A binder for this site on FlgB, a flagellar basal body rod protein from Verrucomicrobiota, faces a mixed chemical problem. Greasy helical surfaces lie among arginines, carboxylates and other polar groups, which are costly to bury without partners.

Target sequence: MTAVLDNLYSQENYLISKKLLDATHLRHEALSNNLANVETPGFKRRDLPENFSVELRRAVDRKDFRRVKALLPRSAEDRQAKPVRIDGNTVQLDEEMLAMNRNSLNYEYLTRAVGSSIKELNSAIKGRTS

Starting 64-residue minibinder: MTQEEAMRIAEKLMASEEVDISEEESKELHDVLDQLLEEKKIDIDVRLNIAIQLFLNQERQRQQ

In silico complex, binder last:
């Protein structure tokens, strides 16, 4: 049964995993930049737009893998953020640090799951090619 | 966390059910899932699918 089915499922989940890893990498860069500018007058925090996360979740739930492939993560100004300083800066240090920690854990857990799966795939390929 | 509890949570996640799970429980879940994969009680595609669904579950909870 069904090396073809196994390959199809693995490719789809791998596609989704890569998209999520790309998104967390871009988010890390945005959050790091926000932290670097916590005292920069007028600086506006950046993040992944909420619509990216919603559209990706929707595409994954509907198994719309063409849409998953087409979605591109990007950093943008967080227009929902309100200034916390008189100078217009929207960066809240404790919130940025919390977001960075959560983003790093998401990245770590997903990379670990991908790594474990690649390891098991290599073992299965050896068994299947004999 | 036991393998039985982990599989119960995993089944909910694969069904796209929202699961209320802490960051510590999420870490424990990943540890048990790696054991299940090594023991061949779940396959590669299942392991990745659960990881994806847990990621999306945690993102949904944070946006609330």
């Amino acid at each position: 049964m069904t090396a073809v089915l196994d390959n199809l499922y693995s490719q789809e989940n791998y596609l989704i995993s890569k998209k999520l890893l790309d998104a967390t990498h871009l988010r890390h860069e945005a959050l790091s930049n926000n932290l670097a500018n916590v005292e920069t007058p007028g600086f506006k925090r950046r993040d992944l737009p909420e619509n990216f996360s919603v559209e990706l979740r929707r595409a994954v739930d509907r198994k719309d893998f063409r849409r998953v492939k087409a979605l591109l993560p990007r950093s943008a100004e967080d227009r929902q953020a309100k200034p916390v300083r008189i100078d217009g800066n929207t960066v809240q240090l404790d919130e940025e640090m919390l977001a960075m920690n959560r983003n790093s854990l998401n990245y770590e857990y997903l990379t670990r799951a991908v790594g474990s799966s690649i390891k098991e795939l290599n073992s299965a390929i050896k068994g299947r090619t004999s | 966390m036991t393998q039985e509890e982990a599989m119960r949570i995993a089944e909910k996640l694969m069904a796209s059910e929202e699961v209320d799970i802490s960051e510590e429980e999420s870490k424990e879940l990943h540890d048990v899932l790696d054991q299940l994969l090594e023991e061949k009680k779940i396959d590669i595609d299942v392991r990745l699918n659960i990881a994806i669904q847990l990621f999306l579950n945690q993102e949904r909870q944070r946006q609330q």

Every structure here, like every gain or loss, was a computational estimate rather than a measurement. Each round mutated the parent, the best binder so far, and mutations were carried forward only when the variant beat it.

## Round 1: I44P

Binder I44, in helix 3, lay against target S117, E120 and L121. The prediction for I44P was a large regression from the parent. The binder changed pose, and P44 held no steady contact. Proline shortens the side chain and constrains the backbone, which may have unsettled docking in this background.

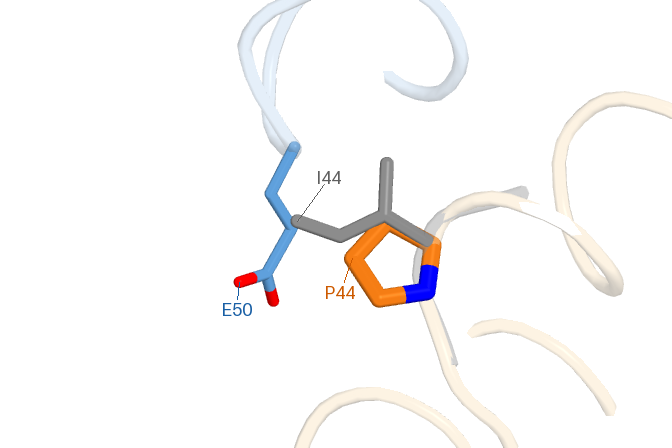
I44P near target E50, with the old binder laid onto the new pose, the old side chain gray, the new orange and target residues blue. Here and below, any dashes link polar atoms that lie close in one sampled model; the text counts only contacts that most of the models share.

## Round 2: H30W/F55M

Binder H30, in helix 2, touched target Y109 and made a backbone hydrogen bond with R112; F55, in helix 3, covered target L20, T24, N106 and L110. The variant was predicted to underperform the parent badly. W30 met target Y109, R112 and A113, but M55 lost T24, and binder L37 left target S116 and E120. Crowding at 30 or thinner packing at 55 could have been responsible.

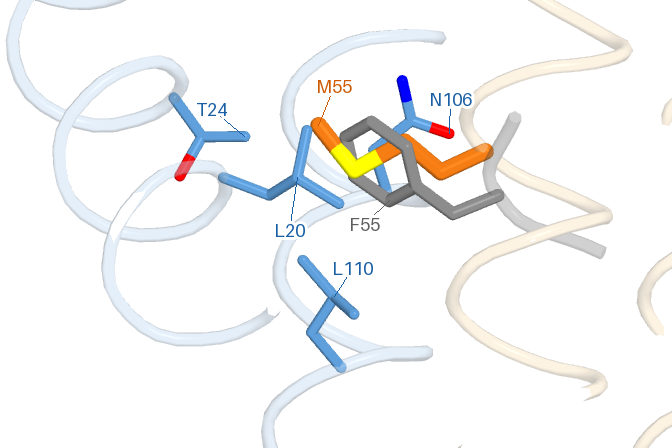
F55M among target L20, T24, N106 and L110.

## Round 3: L37E/I52V

Binder L37, in helix 2, rested on target S116 and E120, and I52, in helix 3, on target N13, I16 and L20. The modelled variant performed worse than the parent. E37 only grazed S116, while V52 contacted target I16, S17 and L20. A carboxylate near E120 was plausibly unwelcome, though the smaller valine may also have contributed.

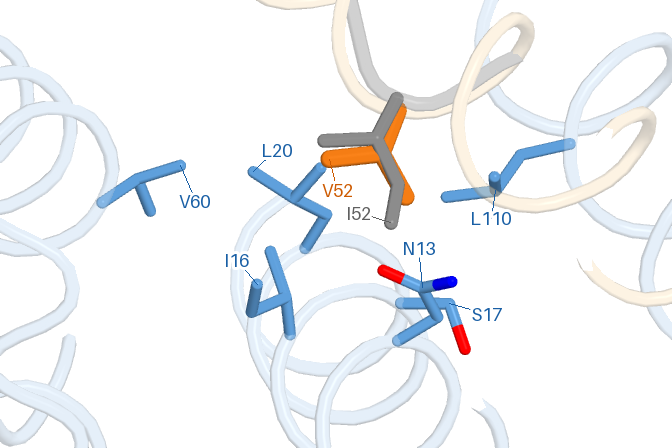
I52V with target N13, I16, S17 and L20.

## Round 4: H30W/L48Y

Binder H30 sat by target Y109 and R112, while L48, in helix 3, nestled among target N13, A113, V114 and S117. The computed result was a steep regression. No reliable pose emerged, so I can only suspect that one or both larger rings did not fit.

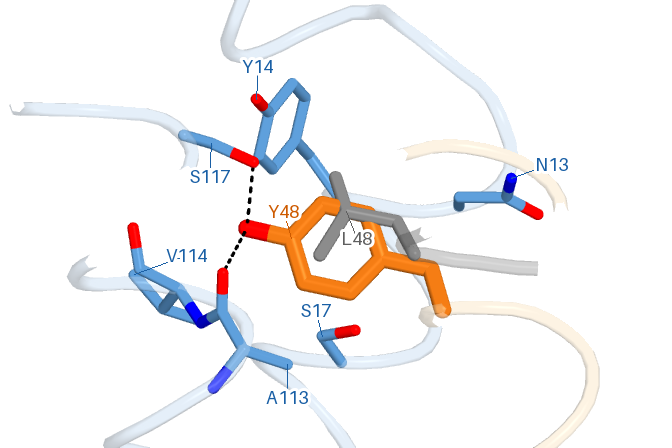
L48Y with target N13, A113, V114 and S117.

## Round 5: H30T/I44P

These mutations replaced the histidine beside target Y109 and R112 and the isoleucine on target S117, E120 and L121. The variant was predicted to outperform the parent, and took its place. T30 packed against Y109 and R112, while P44 touched S117 and E120 and made a backbone hydrogen bond with S117. Binder E23 and S26 also reached target L105 and Y109, respectively. Since I44P alone had fared poorly, the smaller threonine apparently let the helices settle in a way that suited proline. H30T was never tried alone.

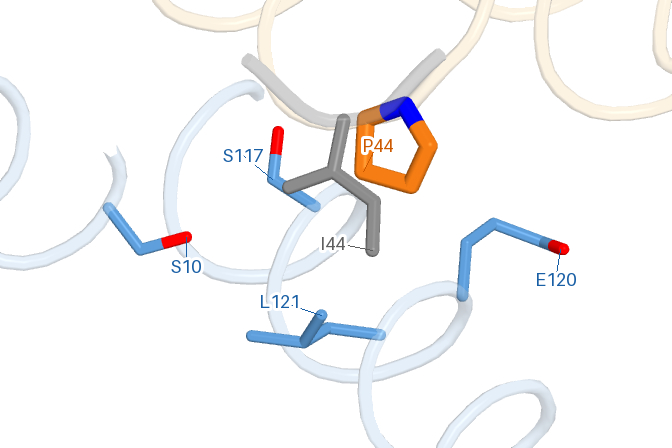
I44P beside target S117, E120 and L121.

## Round 6: D45W/I52A

In helix 3, binder D45 touched target Y9 and hydrogen-bonded to S10, while I52 met target N13 and I16. In the model, this variant performed far worse than the parent. The pose shifted, putting W45 against target A23, R27, L48, F52 and S53 and leaving A52 with glancing contacts. Losing a polar anchor, nonpolar bulk or both probably undid the earlier arrangement.

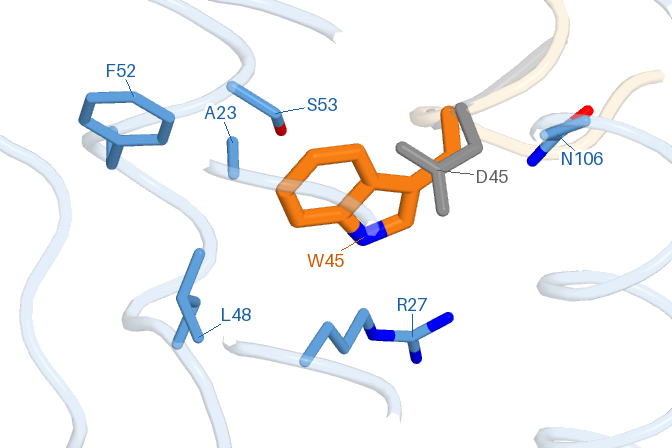
D45W near target A23, R27, L48 and F52, with the old binder laid onto the new pose.

## Round 7: D31R/N49T

Binder D31, in helix 2, formed a salt bridge with target R112; N49, in helix 3, brushed target N13. The prediction was a severe step back from the parent. There was no trustworthy pose to inspect. Charge reversal beside R112 seemed the likelier cause, but the mutations were not separated.

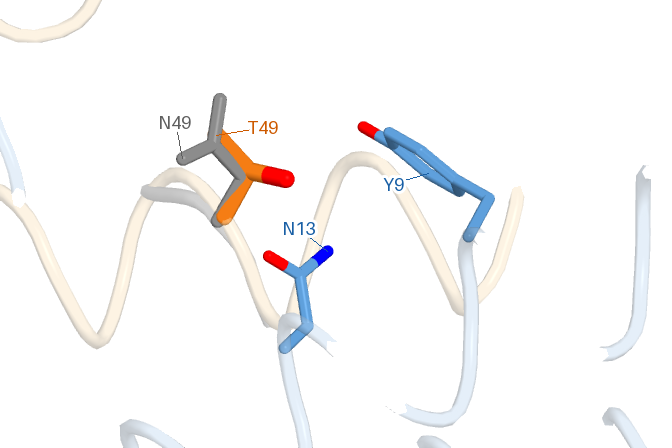
N49T near target Y9 and N13, with the variant laid onto the earlier design's pose.

## Round 8: D34W

Binder D34, in helix 2, paired with target R112 and hydrogen-bonded to S116. D34W was computed to underperform the parent by a wide margin. The binder could not be placed with confidence. Presumably a bulky, neutral indole could not stand in for a compact carboxylate serving two polar partners.

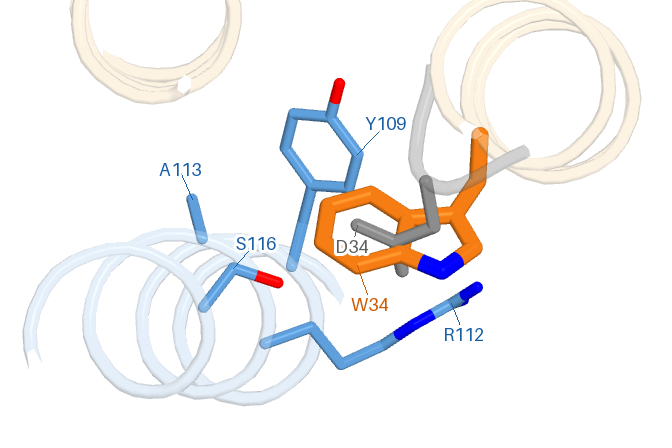
D34W with target Y109, R112, A113 and S116.

## Round 9: R47N/R62S

In helix 3, binder R47 leaned on target A113, and R62 sat near the like charge of target R27. The variant's predicted performance was worse than the parent's. N47 hydrogen-bonded to target Y109 and S62 skimmed target R102, but binder D31 lost its salt bridge to target R112. That loss may have outweighed any relief of repulsion.

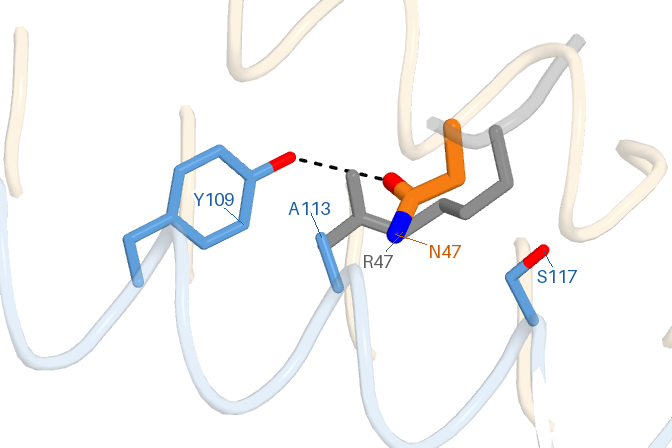
R47N beside target Y109, A113 and S117.

## Round 10: R47K/R60Q

Binder R47 contacted target A113, and R60, further along helix 3, faced another positive residue, target R57. The calculation gave a large regression. K47 touched target Y109 and A113, and Q60 hydrogen-bonded to R57, yet binder D31 again lost its bridge. The new contacts looked reasonable and did not explain so large a drop.

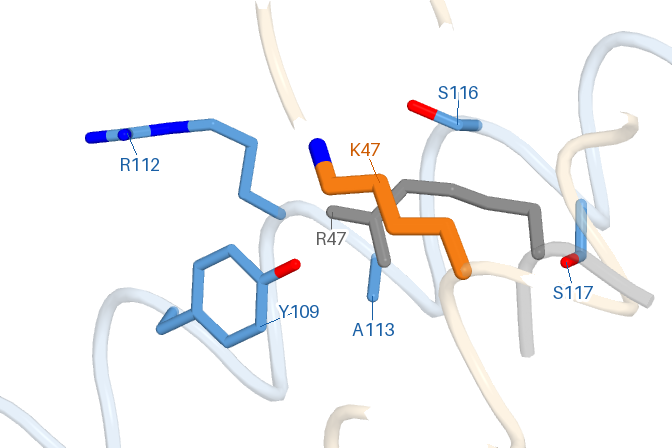
R47K with target Y109, R112 and A113.

## Round 11: N57E/R62A

Binder N57, in helix 3, scarcely reached target R57, while binder R62 lay close to target R27. This pair outperformed the parent in the prediction and was carried forward. A62 packed against target R102, E57 still only brushed R57, and binder E23 lost a salt bridge to R102. Less positive charge facing these arginines probably helped, though neither mutation could be credited alone.

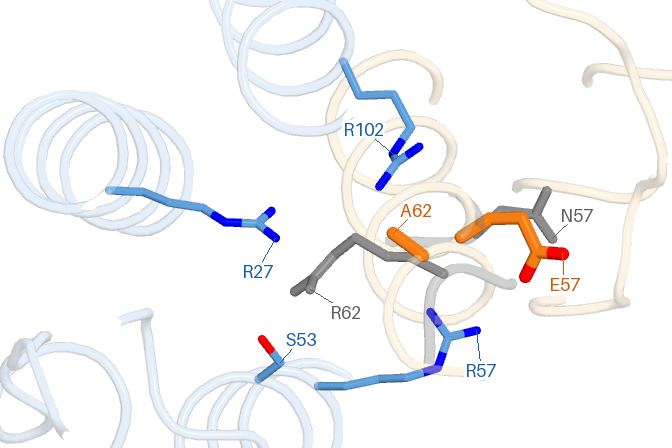
N57E/R62A with target R27, S53, R57 and R102.

## Round 12: S26R

Binder S26, in helix 2, made marginal contact with target Y109. The modelled variant performed better and became the parent. R26 hydrogen-bonded to target N106 and lay along N106 and Y109. Arginine's length likely spanned a gap that serine could not, supplying both packing surface and a polar tip.

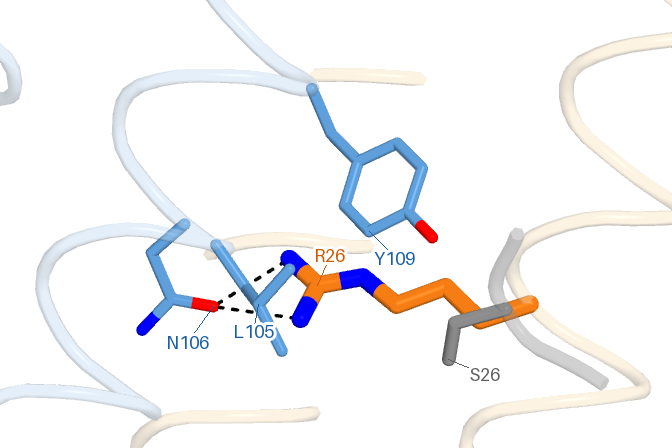
S26R beside target L105, N106 and Y109.

## Round 13: T30I/R60D

Binder T30 sat against target Y109 and R112, and R60 remained near target R57. The predicted outcome was a sharp regression. I30 kept the same partners and D60 formed a salt bridge with R57, but binder D45 lost its hold on target Y9 and S10. The local contacts did not account for the decline; the distant loss may have mattered.

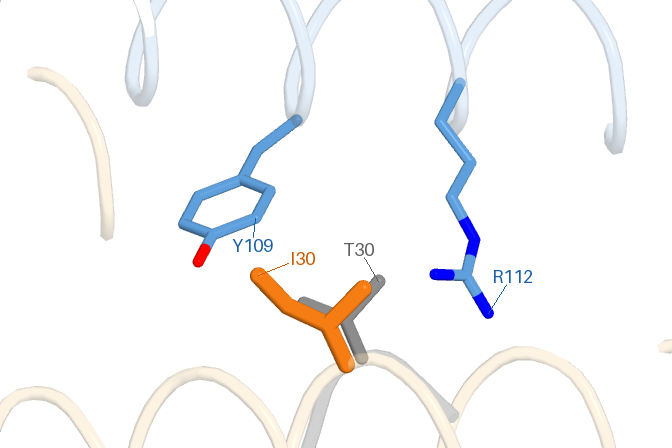
T30I against target Y109 and R112.

## Round 14: R47T

Binder R47, resting on target A113, was this time mutated alone. The variant was predicted to fall far short of the parent. T47 hardly reached target Y109 and A113, binder T30 and D31 lost their contacts with target R112, and binder R26 came off Y109. The arginine therefore seemed to support the neighbouring helix's fit.

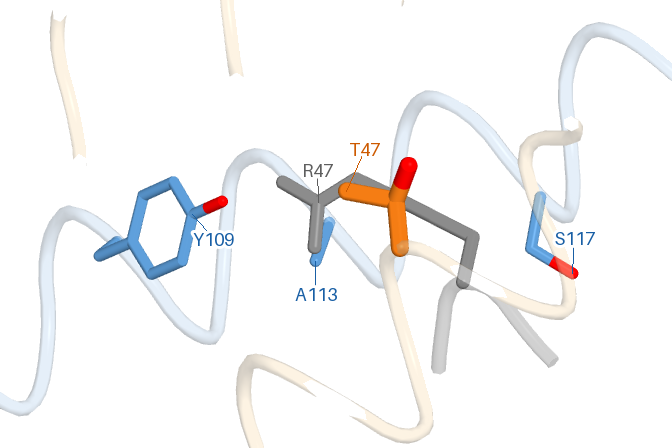
R47T near target Y109, A113 and S117.

## Round 15: R26A

Binder R26 engaged target N106 and Y109. By computation, R26A performed worse than the parent. Alanine merely grazed Y109 and offered N106 no hydrogen bond, supporting the inference that this position rewarded reach.

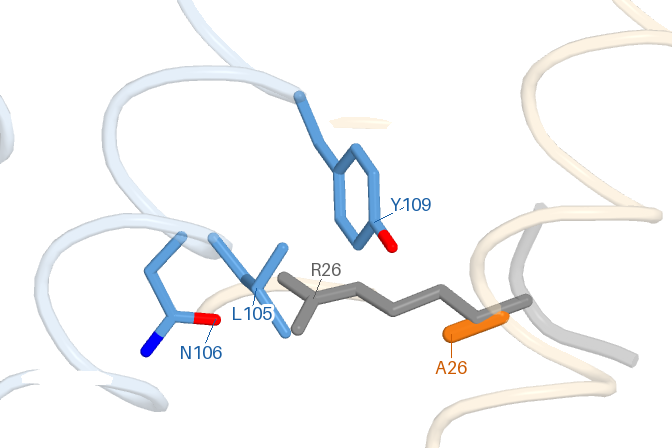
R26A beside target L105, N106 and Y109.

## Round 16: E59F

Binder E59, in helix 3, formed a salt bridge with target R27 and a hydrogen bond with N106. The prediction for E59F was a regression from the parent. F59 lay against target S53 instead, and binder Q63 lost its packing against target E50. The ring's contact probably could not repay two lost polar interactions.

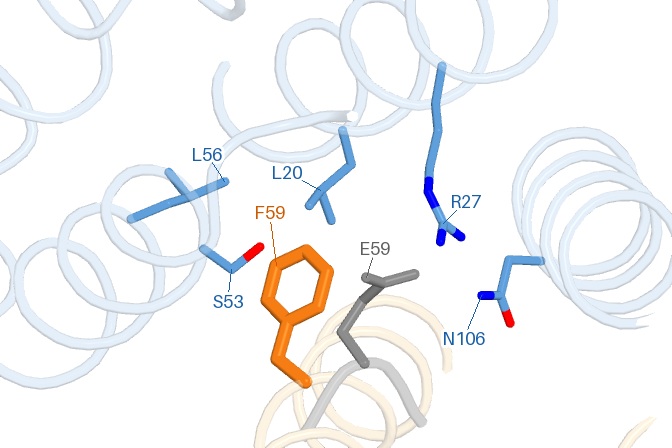
E59F among target R27, S53 and N106.

## The best design and what the site favors

The best design came from round 12, carried S26R/H30T/I44P/N57E/R62A, and was predicted to be far better than the start.

Final sequence: MTQEEAMRIAEKLMASEEVDISEEERKELTDVLDQLLEEKKIDPDVRLNIAIQLFLEQERQAQQ

Its interface was modelled confidently, and in this structure binder E57 did form a salt bridge with target R57.

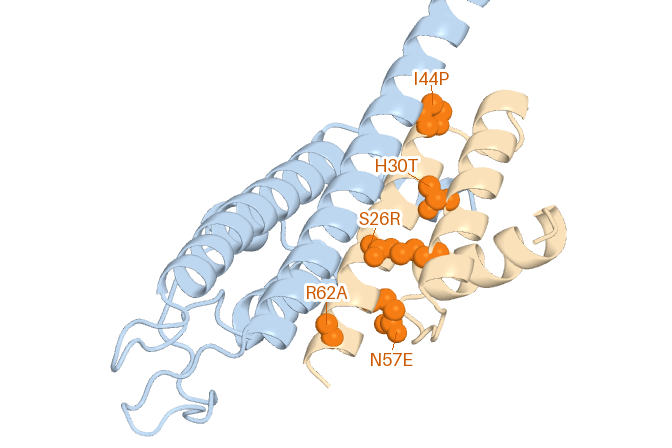
The final complex, with the target pale blue, the binder pale orange and side chains that differ from the start as orange spheres.

The predictions favor a nonpolar core of binder L48, I52 and F55 over target I16, L20, L110, A113 and V114, with L37 alongside. Around it they favor binder carboxylates: D31 and D34 at target R112, D45 at target S10 and N13, and E59 at target R27 and N106. They prefer long arginines at binder positions 26 and 47, and the pairs T30/P44 and E57/A62. Single mutations supported R26, D34, R47 and E59 most directly, whereas the core was probed only in pairs.

They argue against aromatics in place of the anchoring acids, shorter side chains at 26 or 47, and proline at 44 with histidine still at 30. Less certainly, they disfavor large rings at 30 or 48, trimming the core, and positive charge at 31, opposite target R112.